# Fitting a nanobody to a MerR regulator

The surface covered by this nanobody combines exposed aromatic side chains on a loop with a neighbouring stretch of aliphatic, polar and charged residues. It belongs to a DNA-binding transcriptional MerR regulator from Syntrophobacteraceae. Nothing here has been measured: all structures and effects on binding are computed.

Target sequence: MVEKRFCIVRRSTFYGSHFWGLTLAELASLCGVHPDLIIRFVHLGLLDPLEERDGVPSLFAPSSVDRVHKIVRLRRDLGINYVGIGVVLDLMHRIETLESRLRELERAMIGCRTERP

Starting nanobody (VHH): EVQLVESGGGLVQPGGSLTLSCAASGFTVSNNNTAWYRQAPGKKRELVAGIKPDGSTKYADSVKGRFTISRDNAKNSVYLQMNSLRAEDTAVYYCAALLEDRDRGREKYYWGQGTLVTVSS

Numbering runs sequentially along each chain and follows no antibody scheme. In the starting model, the target's Phe19 lies against the binder's CDR2, while its Trp20 sits among CDR1, CDR3 and framework Tyr37. CDR3 also reaches target residues including Asp48, Leu50, Ser63 and His93. Each variant is made from, and compared with, the best design so far, called the template.

## 1. R106N

Introducing R106N is predicted to leave binding intact. In CDR3, Arg106 forms a salt bridge with target Asp48 and a hydrogen bond to the backbone of target Gly45, but lies near the like charge of target Arg67. Asparagine only grazes this patch. Binder Arg104 takes over both the Gly45 bond and the proximity to Arg67, which may explain the even result.

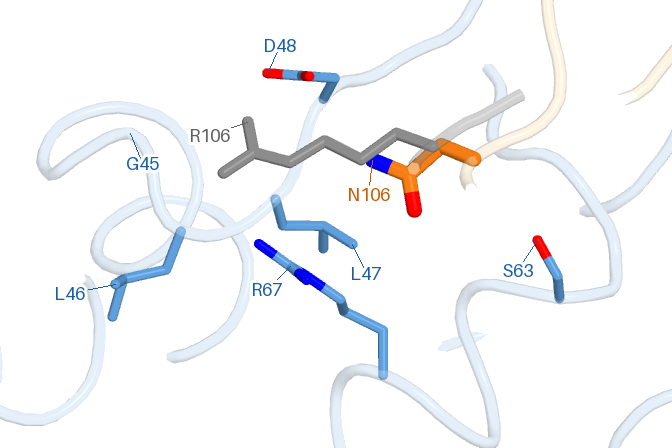
R106N beside target Gly45, Asp48, Ser63 and Arg67, with the old side chain gray, the new one orange and target residues blue. In every panel, a dashed line is a polar contact in that particular model; the text counts only contacts that most of the models share.

## 2. R106T

R106T leaves the modelled stability of the complex about unchanged. Threonine cannot keep the salt bridge to target Asp48, although its own placement is uncertain. As with asparagine, a well-connected arginine appears replaceable.

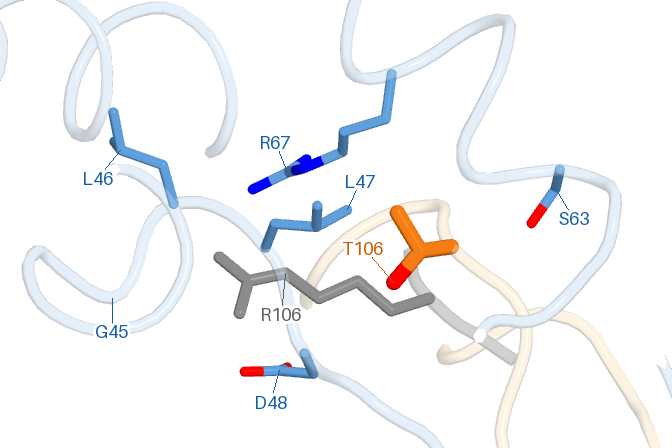
R106T with target Gly45, Asp48, Ser63 and Arg67.

## 3. R104K

Scoring places R104K level with the template in predicted binding. Arg104 in CDR3 also forms a salt bridge with target Asp48. Lysine retains the positive charge and might serve similarly, but the model cannot position it reliably.

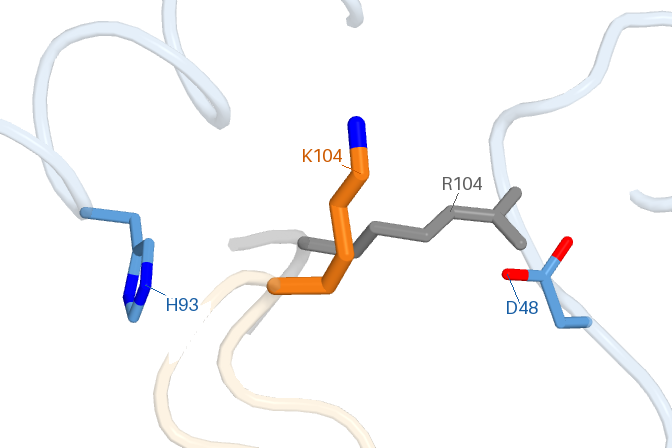
R104K with target Asp48 and His93.

## 4. G50R

Introducing G50R is expected to lower binding. Binder Gly50, in CDR2, just brushes target Phe19. No dependable structure emerges for the arginine, but a long, charged side chain could plausibly crowd the space that glycine leaves for the ring.

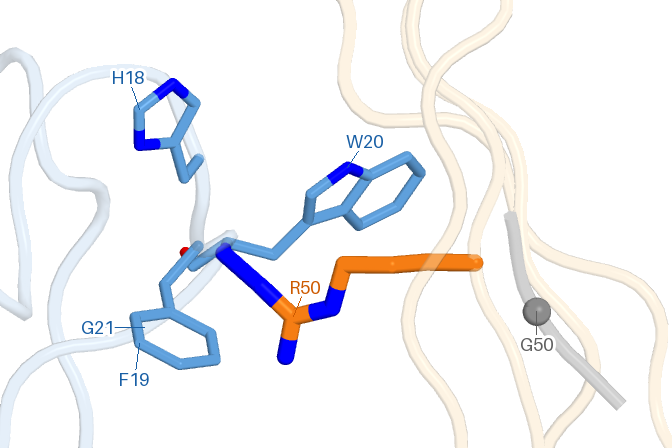
G50R with target His18, Phe19, Trp20 and Gly21.

## 5. D103T

The computed outcome of D103T is an essentially unchanged complex. Aspartate and threonine at this CDR3 position both make only glancing contact with target His93, so the negative charge seems to contribute little.

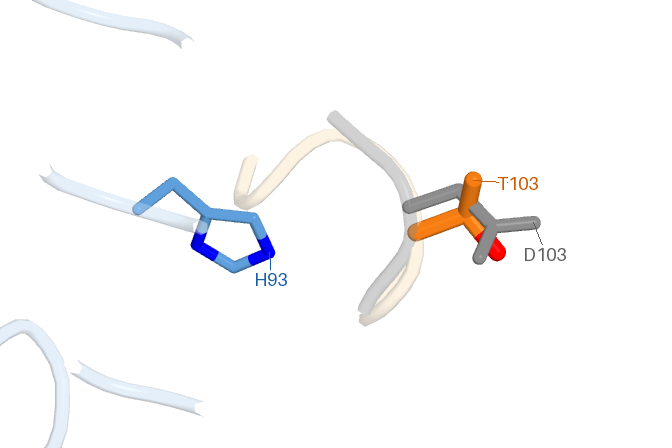
D103T with target His93.

## 6. D54M

D54M ranks below the template in predicted binding. Asp54 in CDR2 has no persistent target contact, and the methionine's placement is unresolved, so contacts do not explain the loss. Aspartate often stabilizes turns, and it may help shape this loop.

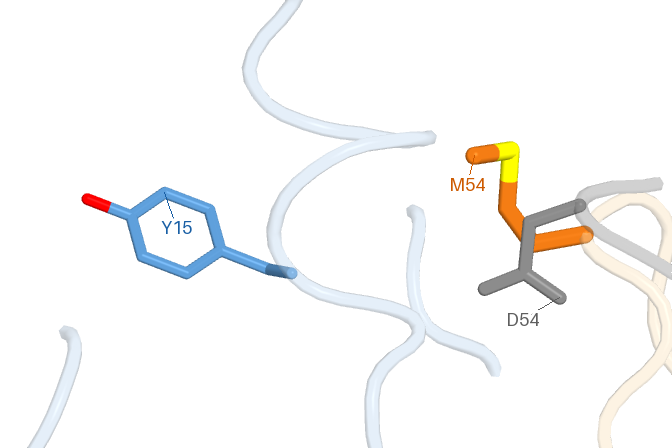
D54M with target Tyr15.

## 7. L98F

Introducing L98F is predicted to weaken binding. Leu98 in CDR3 rests against target Trp20 and Leu50. Phenylalanine is also hydrophobic, but larger and flatter. A shape mismatch is a reasonable inference, though there is no trustworthy pose to confirm it.

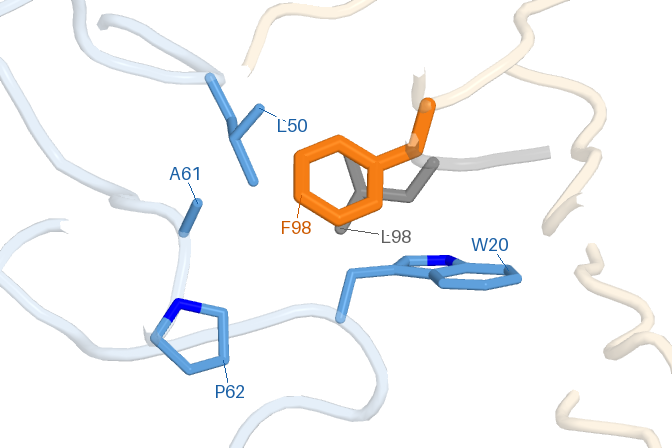
L98F with target Trp20, Leu50, Ala61 and Pro62.

## 8. D103Q

D103Q leaves the modelled complex about as stable as before. Glutamine skims target His93 just as aspartate does. Together with the threonine variant, this suggests a position tolerant of different polar side chains. The starting design remains the template.

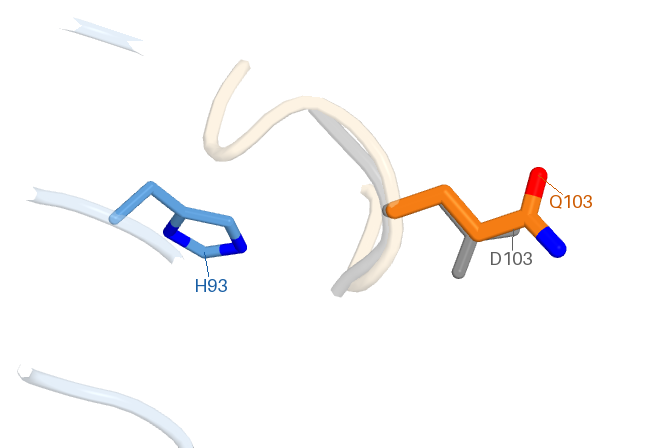
D103Q with target His93.

## 9. D54I

Scoring puts D54I below the template in predicted binding. Again no steady contact is there to lose, and the new arrangement is uncertain. Both flexible methionine and branched isoleucine fare worse, hinting that this part of CDR2 prefers aspartate to hydrophobic residues.

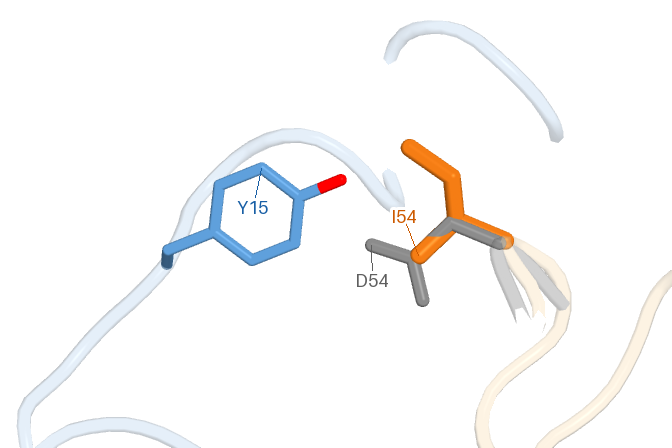
D54I laid onto the template's pose, with target Tyr15.

## 10. Y109L

Introducing Y109L is predicted to raise binding. Tyr109 in CDR3 contacts target Trp20, whereas leucine touches both Trp20 and target Leu50. Elsewhere, binder Asn33 and Ala35 gain contact with target Phe19, and binder Ala96 with Trp20.

The smaller side chain may let the target's aromatic loop settle more closely against the nanobody, so that the effect extends beyond the substituted residue. This variant becomes the template.

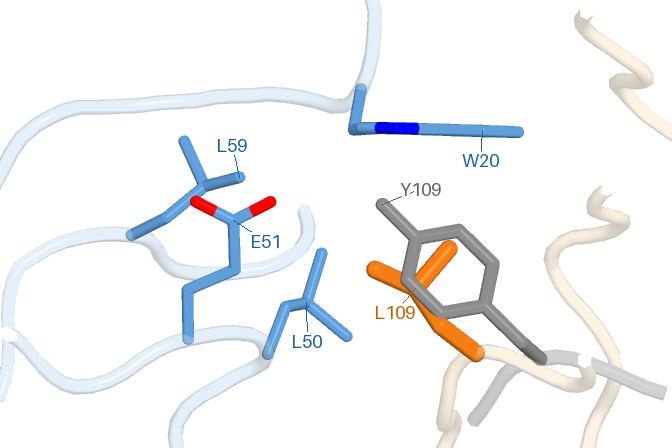
Y109L with target Trp20, Leu50, Glu51 and Leu59.

## 11. G105Q+E107K

G105Q+E107K greatly destabilizes the modelled complex. In the template's CDR3, Gly105 lies at the edge of target His93, while Glu107 leans on target Ala61 and hydrogen-bonds to target Ser63. Neither replacement can be placed with confidence. Reversing the charge could disrupt the Ser63 site, and losing glycine could restrict the loop, but the effects cannot be separated.

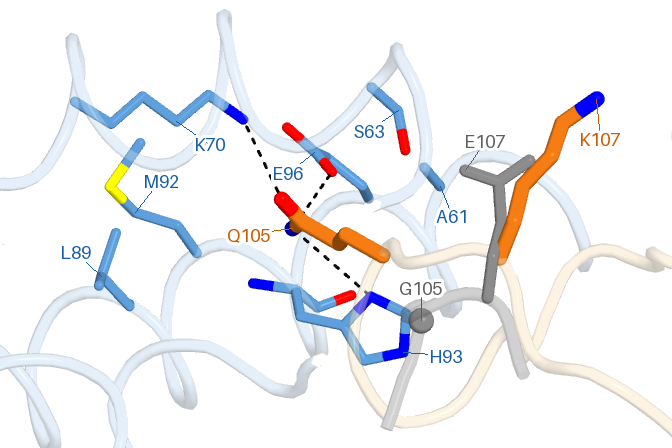
G105Q+E107K with target Ala61, Ser63, Lys70, His93 and Glu96.

## 12. A96Y

A96Y falls far below the template in predicted binding. Binder Ala96, at the base of CDR3, meets target Trp20 with only a methyl group for a side chain. The variant's geometry is unresolved, but a tyrosine ring probably competes for the space that the tryptophan occupies.

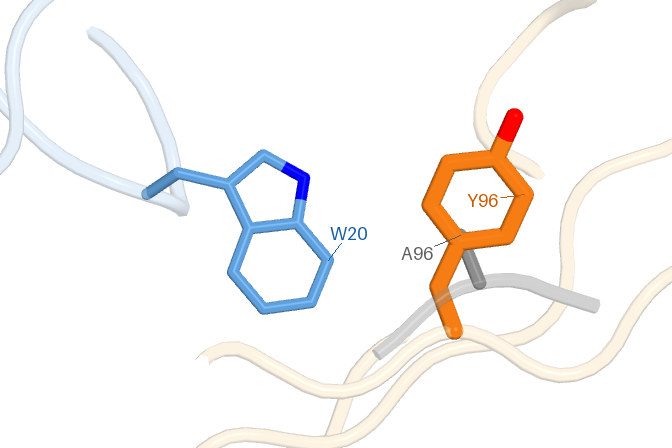
A96Y with target Trp20.

## 13. N33P+K52N

Introducing N33P+K52N is expected to lower binding sharply. Asn33 in CDR1 touches target Phe19 and Trp20, and Lys52 in CDR2 lies against Phe19. Both substitutions therefore alter the surroundings of the aromatic pair. The model offers no reliable pose, and this variant alone cannot assign the loss to either.

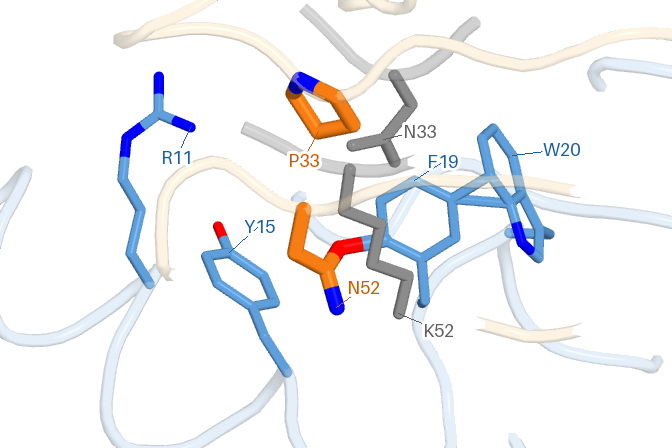
N33P+K52N with target Arg11, Tyr15, Phe19 and Trp20.

## 14. N33P+E107D

The computed outcome of N33P+E107D is a more stable complex. Pro33 keeps the contacts with target Phe19 and Trp20, and Asp107 keeps the packing against target Ala61 and the hydrogen bond to target Ser63. Binder Leu98 now reaches Ala61 too.

Proline offers a nonpolar ring that suits aromatic faces, and the shorter acid may draw CDR3 closer, but neither can be credited alone. Since proline is accommodated here, K52N becomes the likelier cause of the previous loss. Both N33P and E107D join Y109L in the template.

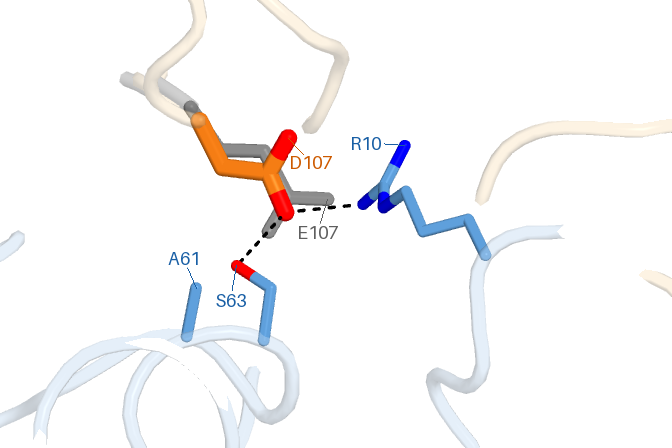
E107D with target Arg10, Ala61 and Ser63.

## 15. K52A

Scoring places K52A below the template in predicted binding. Position 52 gives up its contact with target Phe19 and touches target Phe14 instead, while binder Leu98 loses target Ala61. Lysine's long hydrocarbon stem can cover an aromatic ring, a role that alanine is probably too short to fill.

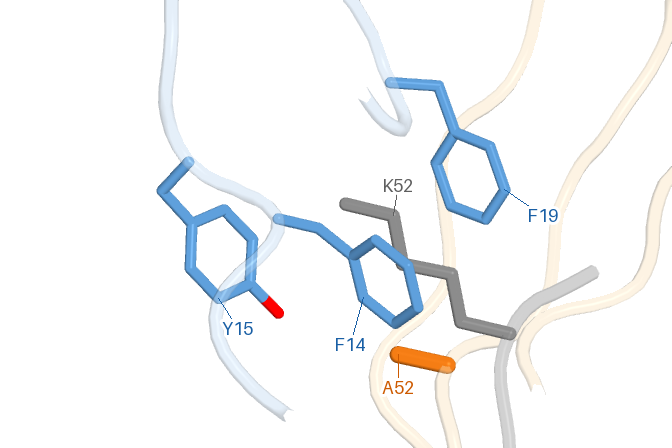
K52A with target Phe14, Tyr15 and Phe19.

## 16. R104S+G105Q

Introducing R104S+G105Q is predicted to reduce binding greatly. The salt bridge from Arg104 to target Asp48 disappears, and Gly105's backbone hydrogen bond to target His93 gives way to backbone bonds from binder Asp103 and Ser104. Gln105 lies against His93 and hydrogen-bonds to target Glu96. Meanwhile, binder Leu98 and Arg106 lose their packing against target Ala61 and Arg67, respectively.

The loop seems to rearrange at a cost that its new bonds do not repay. G105Q also features in the large loss of variant 11, which casts suspicion on it, though it has not been isolated.

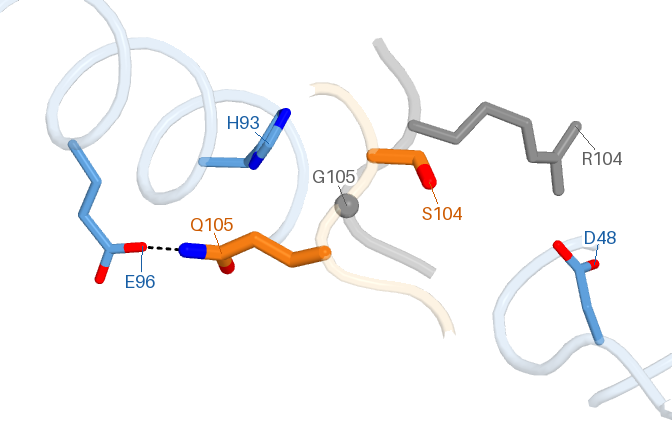
R104S+G105Q with target Asp48, His93 and Glu96.

## 17. P33A+L109R

P33A+L109R leaves the computed stability about unchanged. Ala33 still touches target Phe19 and Trp20. Arg109 preserves the packing against target Trp20 and Leu50, adding a hydrogen bond to the Leu50 backbone and a salt bridge with target Glu51. Binder Lys58 loses a hydrogen bond to the backbone of target Ser17.

Gains and losses may cancel, or the new polar contacts may merely repay the cost of displacing water. The template keeps Pro33 and Leu109.

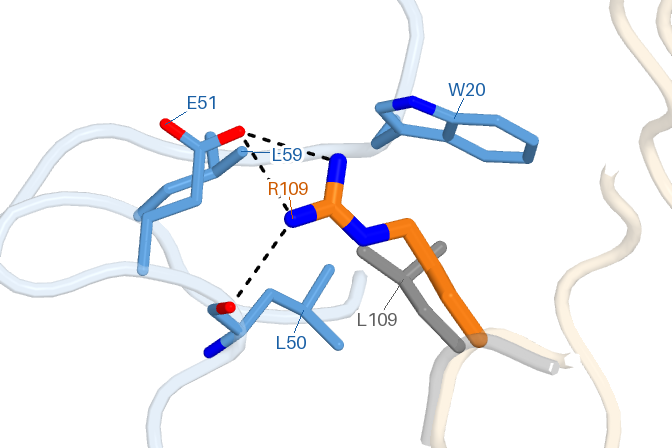
L109R with target Trp20, Leu50, Glu51 and Leu59.

## 18. L99A

L99A ranks above the template in predicted binding. Neither leucine nor alanine at this CDR3 position makes lasting contact with the target. Binder Leu47 even loses contact with target Phe19, and binder Lys58 its backbone partner, target Ser17, so the contacts do not account for the gain. An effect on the conformation of CDR3 is possible. L99A is carried forward.

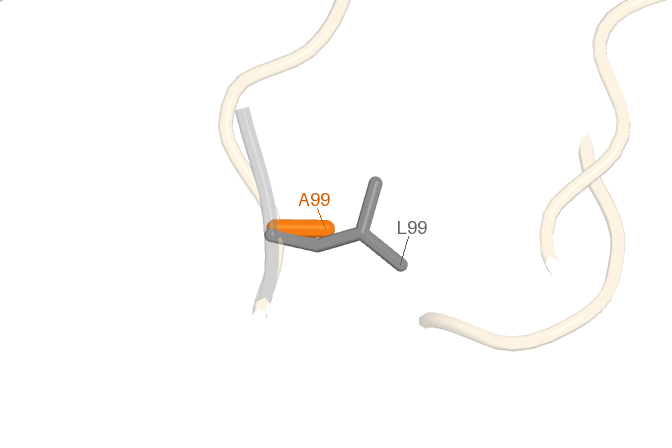
L99A, with no target residue near enough to be drawn.

## 19. G50L

Introducing G50L is expected to lower binding severely. Leucine presses against target Phe19, which glycine only brushes, so an added hydrophobic contact is not necessarily a benefit. Since arginine is also unfavorable here, bulk is the likely common problem: the ring appears to need the room that glycine leaves.

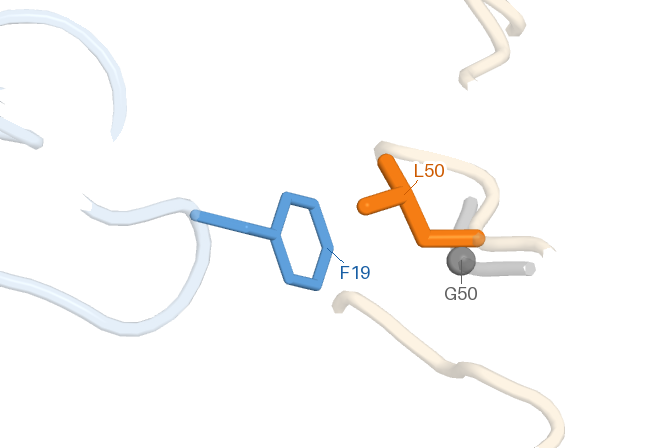
G50L with target Phe19.

## The resulting design and what the target wants

The best design overall is variant 18, which carries N33P+L99A+E107D+Y109L and ranks far above the start in predicted binding.

Final sequence: EVQLVESGGGLVQPGGSLTLSCAASGFTVSNNPTAWYRQAPGKKRELVAGIKPDGSTKYADSVKGRFTISRDNAKNSVYLQMNSLRAEDTAVYYCAALAEDRDRGRDKLYWGQGTLVTVSS

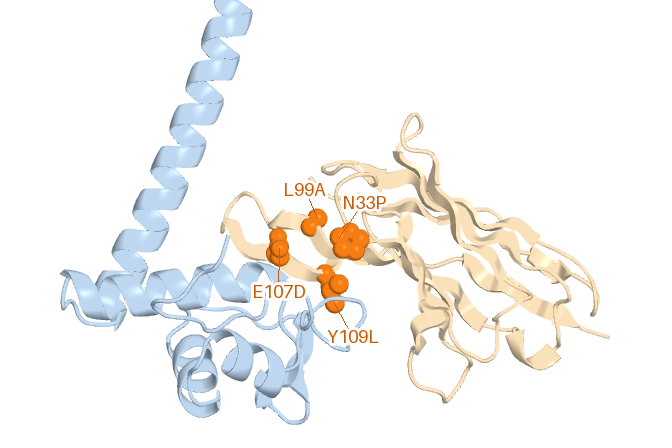
The whole final complex, with the target pale blue, the binder pale orange and the side chains that differ from the start as orange spheres.

The predictions favor a close but uncrowded fit around target Phe19 and Trp20. Binder Pro33 and Ala35 touch both rings, Lys52 and Lys58 lie against Phe19, and Tyr37 packs against and hydrogen-bonds to Trp20. Binder Ala96, Leu98 and Leu109 complete the tryptophan's site, with both leucines extending to target Leu50. Among the residues compared, the preferences are for glycine at binder position 50, a long side chain at 52, a small one at 96, and leucine over an aromatic ring at 98 and 109.

Along the polar part of the site, the predictions favor keeping an acid at binder position 107, beside target Ser63, and probably glycine at 105. Binder Arg104 and Arg106 pair with target Asp48, although 104 accepts lysine and 106 accepts smaller polar residues. Position 103 is also tolerant. Away from direct contact, alanine is preferred to leucine at 99.

The changes to avoid, on these predictions, are added bulk at binder positions 50, 96 and 98, shortening Lys52, hydrophobic replacements for Asp54, and G105Q paired with either E107K or R104S.